# Designing a minibinder against RidA

The target was the enamine deaminase RidA from Gammaproteobacteria. Its binding site combined an N-terminal strand and loops with a helix and a proline-rich loop near the other end of the chain.

Target sequence: MKIKHINPKTLFDSNPYAFTQVVVTKGKRMIHCSGQTACDKKMNFVGVGDLAAQAECALANLGLALAAAGAGPEHVARIRMYVVQYKPDYLPIIGAAIGKFFAPHPPPANTLIGVQSLALPEFMIEIEATAVID

Starting binder, 76 residues: ELSLRAIDAKGLVSKVKYFKVKGKPIAAMFMLYDEDDNDPLKRVVVDVKKGESEEDLAKRLAKAASKALGVKVVLV

All structures and outcomes here came from computation, not from experiment.

The starting binder presented a β-sheet to the site. Its F19, V21 and I26 lay against the target helix, M29 and M31 met target P16, and K15 and D47 formed salt bridges with target D13 and K100, respectively. Each candidate was made from, and compared with, the current lead, initially this design. Substitutions always refer to the binder.

## 1. V21I and M31L

Binding-wise, the V21I/M31L variant was predicted to be impaired. In the sheet, I21 kept valine's contact with target I93, but L31 reached only target N15, whereas methionine had also reached P16. Binder K17 and M29 lost hold of that proline too. Poorer coverage of its ring may have outweighed new contacts in a binder loop, though neither substitution was tested alone.

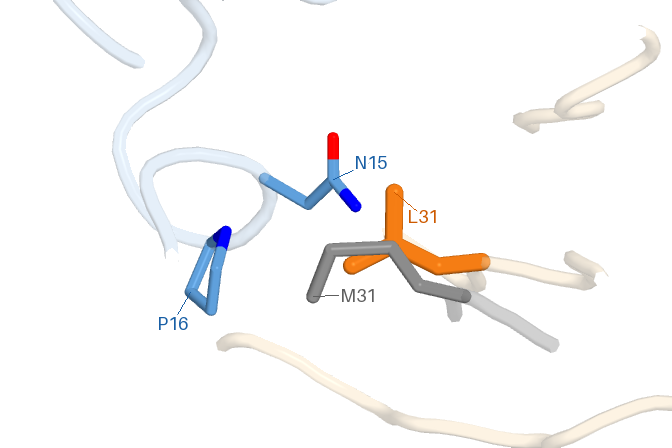
M31L beside target N15 and P16, with the old side chain gray, the new one orange and target residues blue. The close-ups each come from a single predicted structure, whose polar contacts are dashed; the text follows the consensus of the predictions, so the two can differ.

## 2. M29Q and D39E

For M29Q with D39E, the predicted affinity class was compromised. Binder M29 had rested on target P16, while D39, in a loop, had grazed target H5 and I6. The variant could not be placed reliably, leaving its contacts unknown. A polar glutamine may have suited the proline less well, but the longer acid could also have contributed.

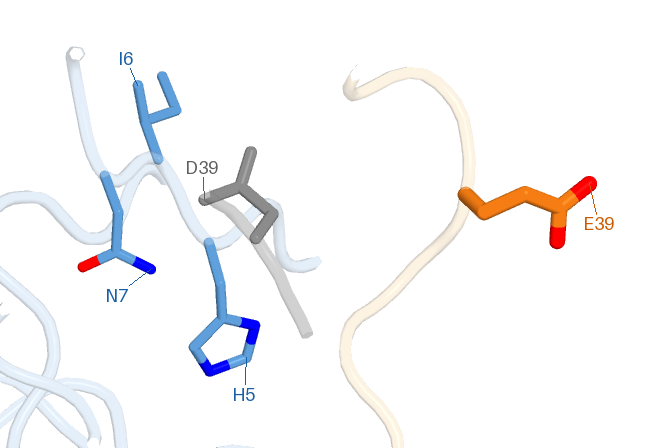
D39E near target H5, I6 and N7, with the variant laid onto the earlier design's pose.

## 3. D39N

The D39N variant was expected to bind more tightly than the current lead, and replaced it. Where aspartate had only brushed target H5 and I6, asparagine settled against both and hydrogen-bonded to the backbone of target N7. Binder P40 also gained contact with target H5, T20 and P107, although some contacts elsewhere were lost. An amide can donate a hydrogen bond that a carboxylate cannot, which plausibly secured this loop.

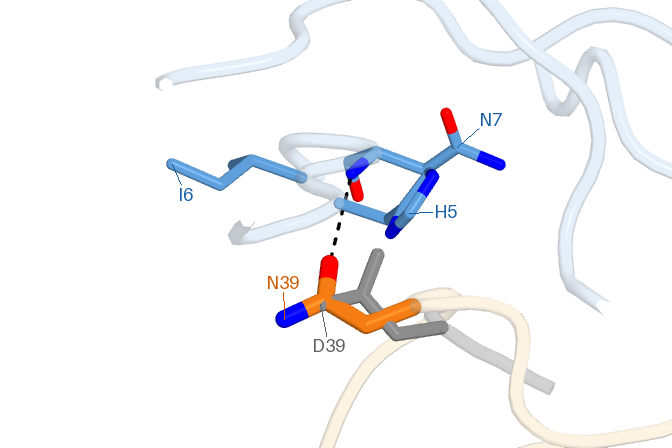
D39N beside target H5, I6 and N7.

## 4. D47Q

D47Q, in the binder's fourth strand, strongly disfavored binding in the prediction. Aspartate had lain against target K100 and formed a salt bridge with it, while the glutamine variant yielded no trustworthy complex. A neutral amide cannot balance lysine's charge, suggesting that the ion pair was an important anchor.

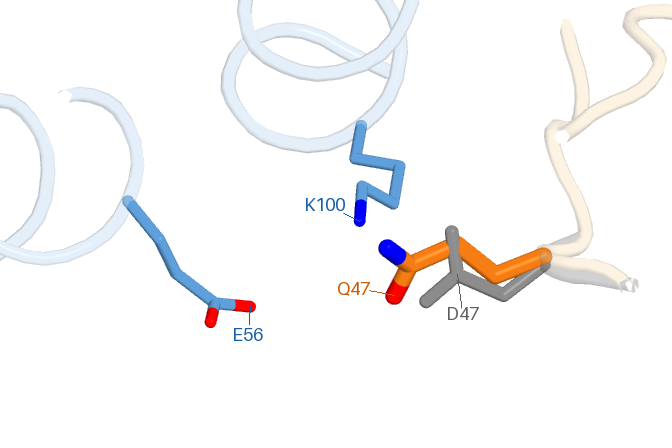
D47Q with target E56 and K100, the variant laid onto the earlier design's pose.

## 5. K20I, A27I and D47S

The computed affinity of the K20I/A27I/D47S variant came out far behind that of the current lead, and its placement was uncertain. The sheet residues K20 and A27 had made only glancing contact with target P92 and A96, respectively. Serine removed the charge facing target K100, echoing candidate 4, but the two isoleucines could have shared responsibility.

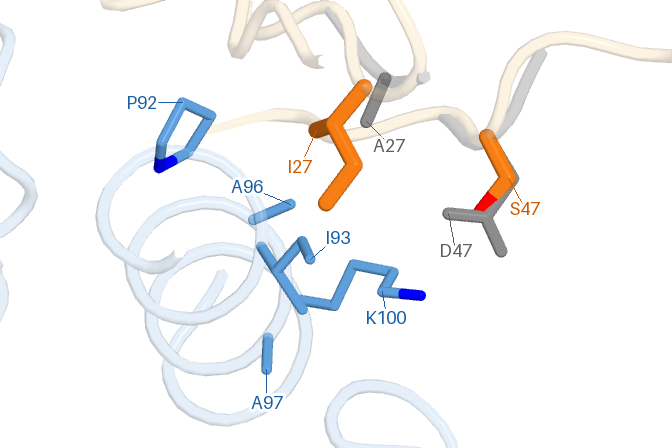
A27I and D47S near target P92, I93, A96, A97 and K100, with the variant laid onto the earlier design's pose.

## 6. K20M and A27I

With K20M and A27I, modelled binding was severely impaired. Methionine, like lysine, scarcely met target P92. I27 pressed against target A96 and K100, while binder I26 shifted from target I93 to A96 and binder D47 lost its close packing with K100. The added bulk at 27 may have displaced its neighbors, although K20M was not ruled out.

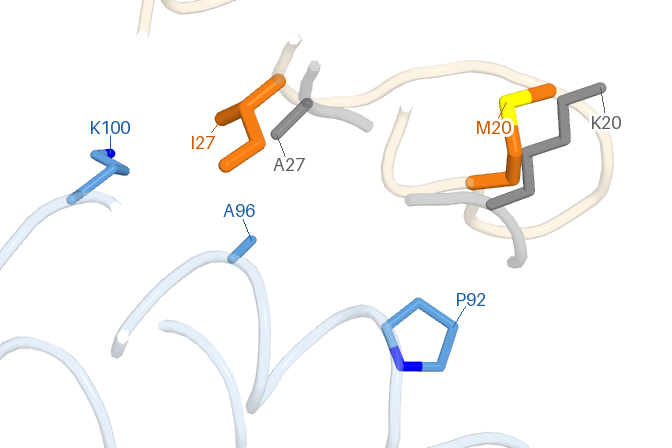
A27I and K20M beside target P92, A96 and K100.

## 7. L41K and V48K

The predicted affinity class for L41K with V48K was improved, and this candidate became the current lead. Position 41, in the fourth strand, skimmed target P104, H105 and P106 both before and after. Position 48, in a loop, made no lasting target contact in either form. Lysine generally suits exposed positions, but the contacts did not explain the gain.

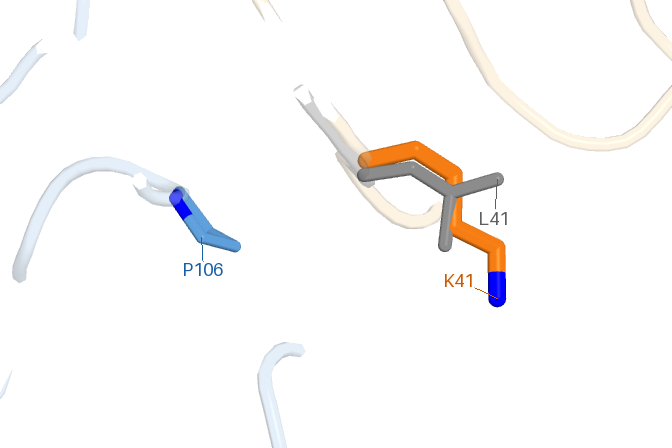
L41K near target P106.

## 8. P40L

The P40L variant was expected to bind far less tightly than the current lead. This loop proline had nestled among target H5, T20, P106 and P107, whereas leucine met target N15 and P106. Binder R43 lost its hydrogen bond to target N15 and gained one to the backbone of H105, and binder N38 and N39 also lost contacts. Leucine apparently fitted poorly among these particular neighbors.

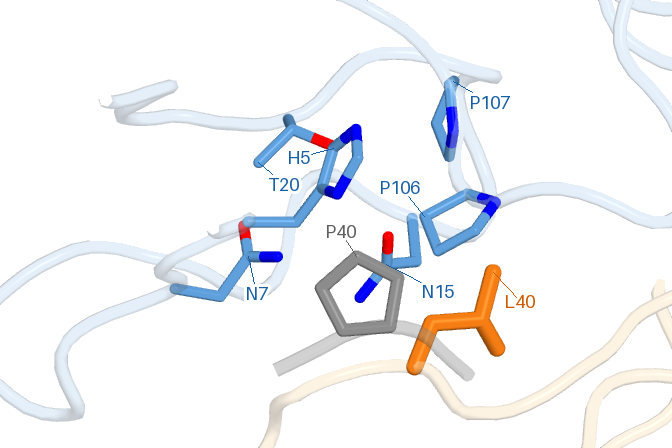
P40L among target H5, N7, N15, T20, P106 and P107.

## 9. P40L and E55K

Together, P40L and E55K strongly disfavored modelled binding. Leucine again traded proline's broad contact for target N15 and P106, and binder R43 again lost its bond to N15. Position 55, in the binder's helix, had no stable target contact with either charge, and the reversal provided no rescue.

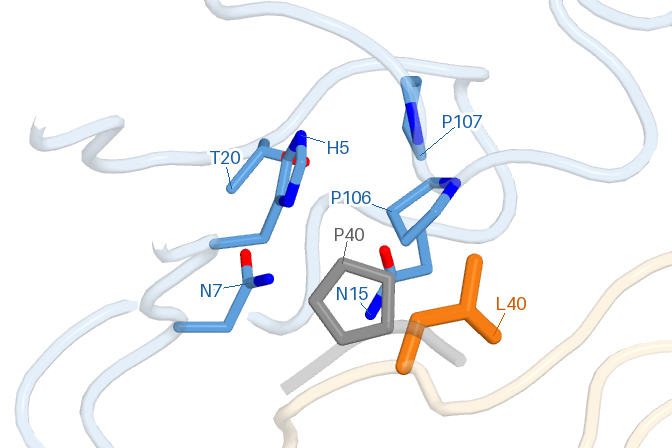
P40L, from the variant also carrying E55K, among target H5, N7, N15, T20, P106 and P107.

## 10. L2P, P40L and R43Q

The predicted affinity of the L2P/P40L/R43Q variant came out ahead, making it the current lead. Position 2 stayed clear of the interface, and L40 again lay against target N15 and P106. In the fourth strand, R43 had hydrogen-bonded to target N15 and touched A103 and P107. Q43 instead bonded to the backbones of target G99 and H105 and rested against G99 and A103, keeping the main-chain bond to P104.

One reading is that leucine and arginine had competed for the space around target N15, and the shorter glutamine resolved this by finding other partners. Neither R43Q nor L2P was tested alone, so the credit belonged to the combination.

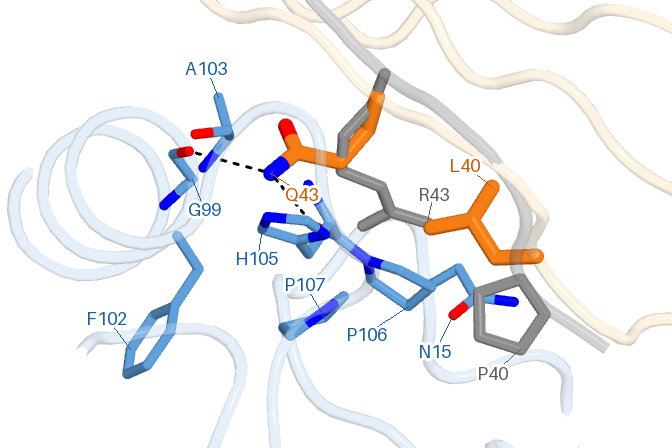
R43Q and P40L with target N15, G99, F102, A103, H105, P106 and P107.

## 11. Q43N

Binding-wise, Q43N was predicted to be greatly impaired. The binder adopted a different pose, in which N43 merely brushed target A67, G70 and A71. Asparagine carries the same amide as glutamine on a chain one methylene shorter, so it probably could not span the distance to the backbones of target G99 and H105.

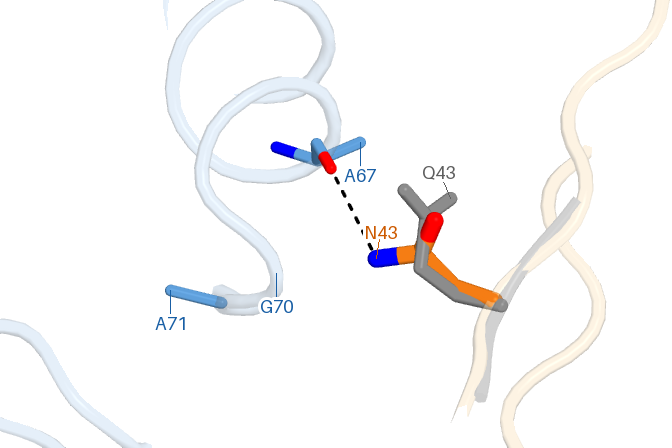
Q43N near target A67, G70 and A71, with the old binder laid onto the new pose.

## 12. S3D and D37T

For S3D with D37T, the computed affinity class was improved, and both were carried into the current lead. Position 3 made no persistent target contact. In the interface loop, D37 had grazed target K9, and T37 grazed both N7 and K9. Binder N38 gained a main-chain hydrogen bond to target N7 and contact with K9, while giving up other contacts. The benefit may have been indirect, but could not be assigned to either substitution.

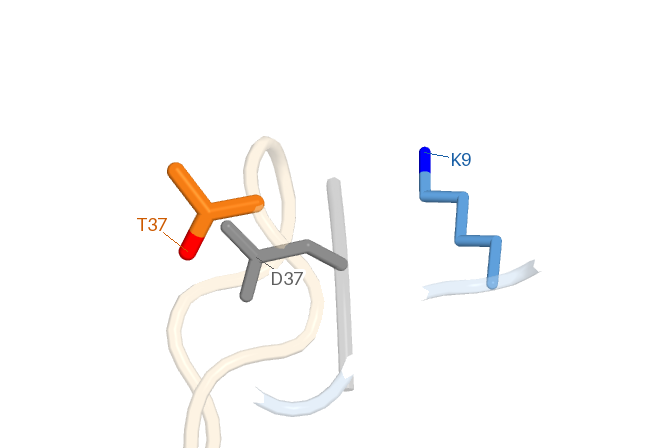
D37T near target K9.

## 13. F19Y, M31L and D47I

The F19Y/M31L/D47I variant was expected to bind much less tightly than the current lead. Y19 kept phenylalanine's contacts with target P92, G95 and A96 and hydrogen-bonded to the backbone of target P16, while binder K17 lost its own bond there. L31 retained target N15 and P16 this time. I47 still touched target K100 but could not form a salt bridge, a plausible though unisolated cause of the decline.

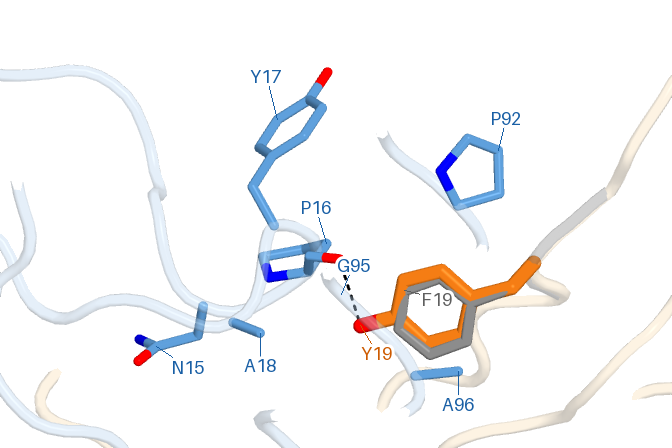
F19Y with target N15, P16, Y17, A18, P92, G95 and A96.

## 14. M31E and D36E

M31E with D36E heavily disfavored binding in the model. The loop residue E36 kept aspartate's main-chain hydrogen bond to target K9. E31, however, abandoned methionine's contact with target P16 and hardly reached N15. Binder K15 and Y33 also lost their salt bridge and hydrogen bond to target D13. A carboxylate at 31 probably suited neither the nonpolar proline nor the nearby acid, although D36E may have contributed.

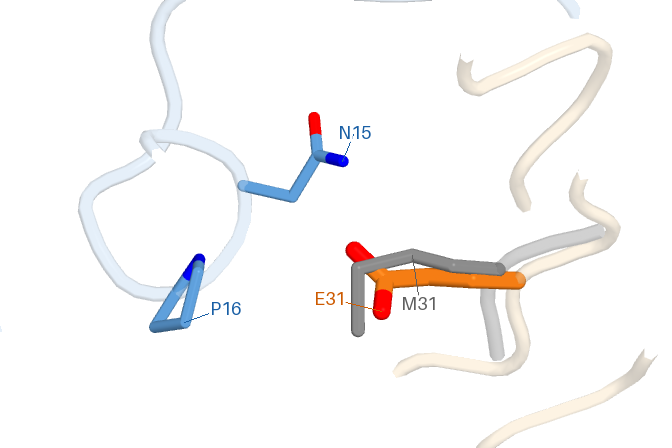
M31E beside target N15 and P16.

## 15. K17T, K20L and K42L

The predicted affinity of the K17T/K20L/K42L variant fell far behind, and no dependable pose emerged. Binder K17 had lain along target P16 and hydrogen-bonded to its backbone, which a short threonine would struggle to reproduce. K20 and K42 had only skimmed target P92 and P104, respectively. K17T was thus a reasonable suspect, but the three sheet substitutions were not separated.

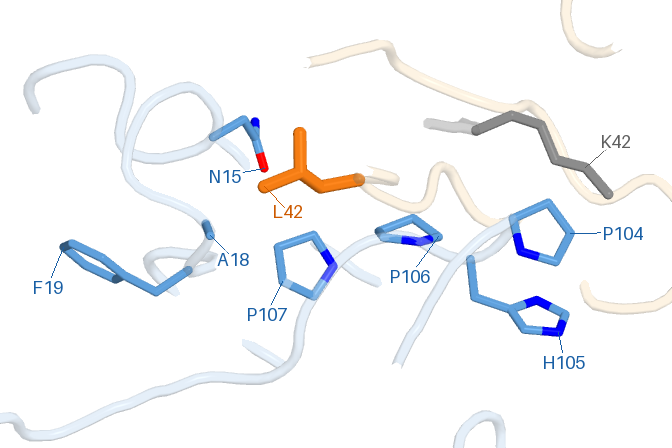
K42L near target N15, A18, F19 and P104 to P107, with the variant laid onto the earlier design's pose.

## 16. V21H

Modelled binding of the V21H variant was essentially unchanged, and the current lead was retained. Valine had touched target P92 and I93, while histidine kept I93 and exchanged P92 for D89. This edge of the helical patch seemed to tolerate a larger, more polar side chain without rewarding it.

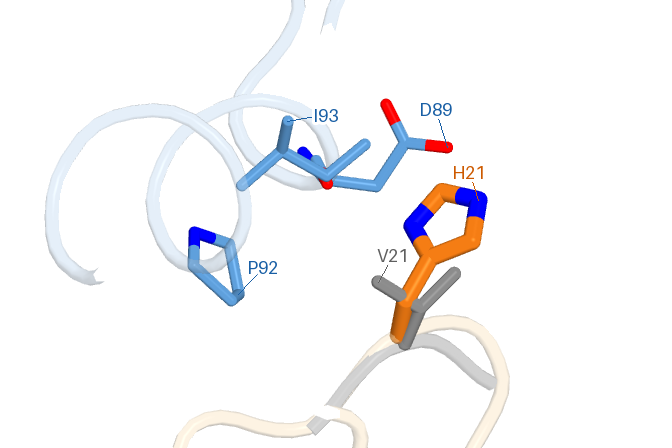
V21H beside target D89, P92 and I93.

## 17. I26T and N39L

The predicted affinity class for I26T with N39L was badly compromised. The smaller, polar T26 lost isoleucine's contact with target I93. L39 still met target I6 but had no amide to bond with the backbone of N7, and binder D36 and N38 lost main-chain bonds to target K9 and N7. Either loss could have mattered, and the loop's loosening agreed with candidate 3.

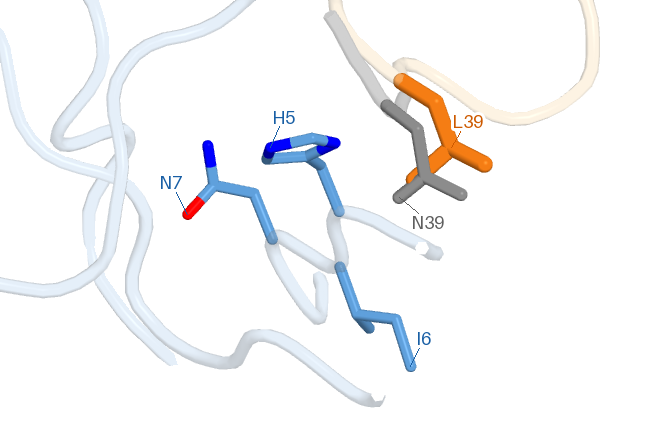
N39L beside target H5, I6 and N7.

## 18. K10P and N38D

The K10P/N38D variant was expected to bind about as well as the current lead, and was not adopted. Position 10 lay off the interface. Binder N38 had hydrogen-bonded with target N7 and rested against K9, whereas D38 only brushed them. The contacts did not explain why this cost so little.

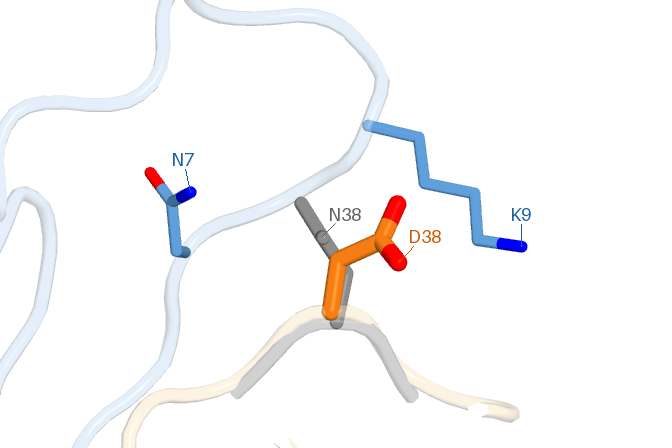
N38D near target N7 and K9.

## 19. I7N

I7N had a roughly neutral influence on predicted binding and was not carried forward. Neither isoleucine nor asparagine at this binder loop position made sustained contact with the target, which probably explained the indifference to polarity.

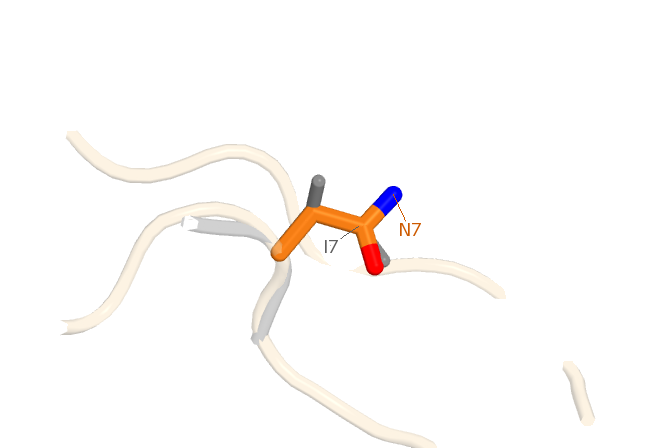
I7N, with no target residue close enough to be drawn.

## What the predictions favor against RidA

The best design overall was candidate 12, carrying L2P, S3D, D37T, D39N, P40L, L41K, R43Q and V48K. Its interface was modelled with confidence, and its predicted binding was far better than that of the starting binder.

Final sequence: EPDLRAIDAKGLVSKVKYFKVKGKPIAAMFMLYDEDTNNLKKQVVVDKKKGESEEDLAKRLAKAASKALGVKVVLV

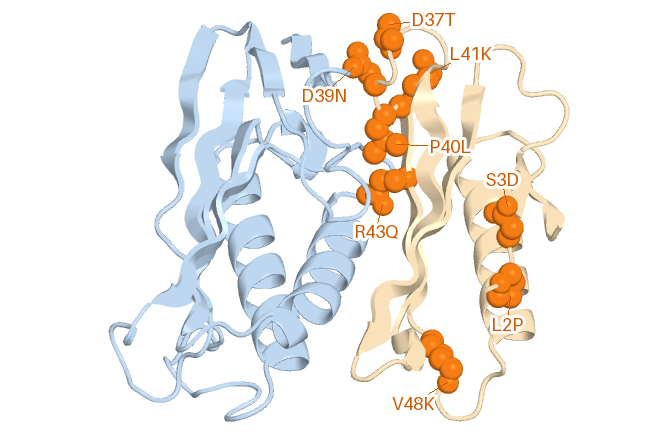
The final complex, with the target pale blue, the binder pale orange and side chains that differ from the start as orange spheres.

The clearest preferences were polar. The predictions favored an aspartate at binder position 47 opposite target K100, an asparagine at 39 bonding to the backbone of target N7, and a glutamine at 43 long enough to reach the backbones of target G99 and H105. Leucine at 40 was favored only in the combination that included Q43.

Around these anchors, the favored design kept nonpolar F19, V21 and I26 against the target helix, with histidine tolerated at 21. Binder M31 and K17 covered target P16, while K15 and Y33 supplied a positive charge and a hydroxyl for target D13. Support for these positions was less direct, since most were changed only in groups or not at all.

The predictions argued against removing the charge at 47, shortening the amide at 43, or placing L40 beside R43. More tentatively, they disfavored added bulk at 27, an acid at 31, a leucine at 39 and threonine at 17 or 26.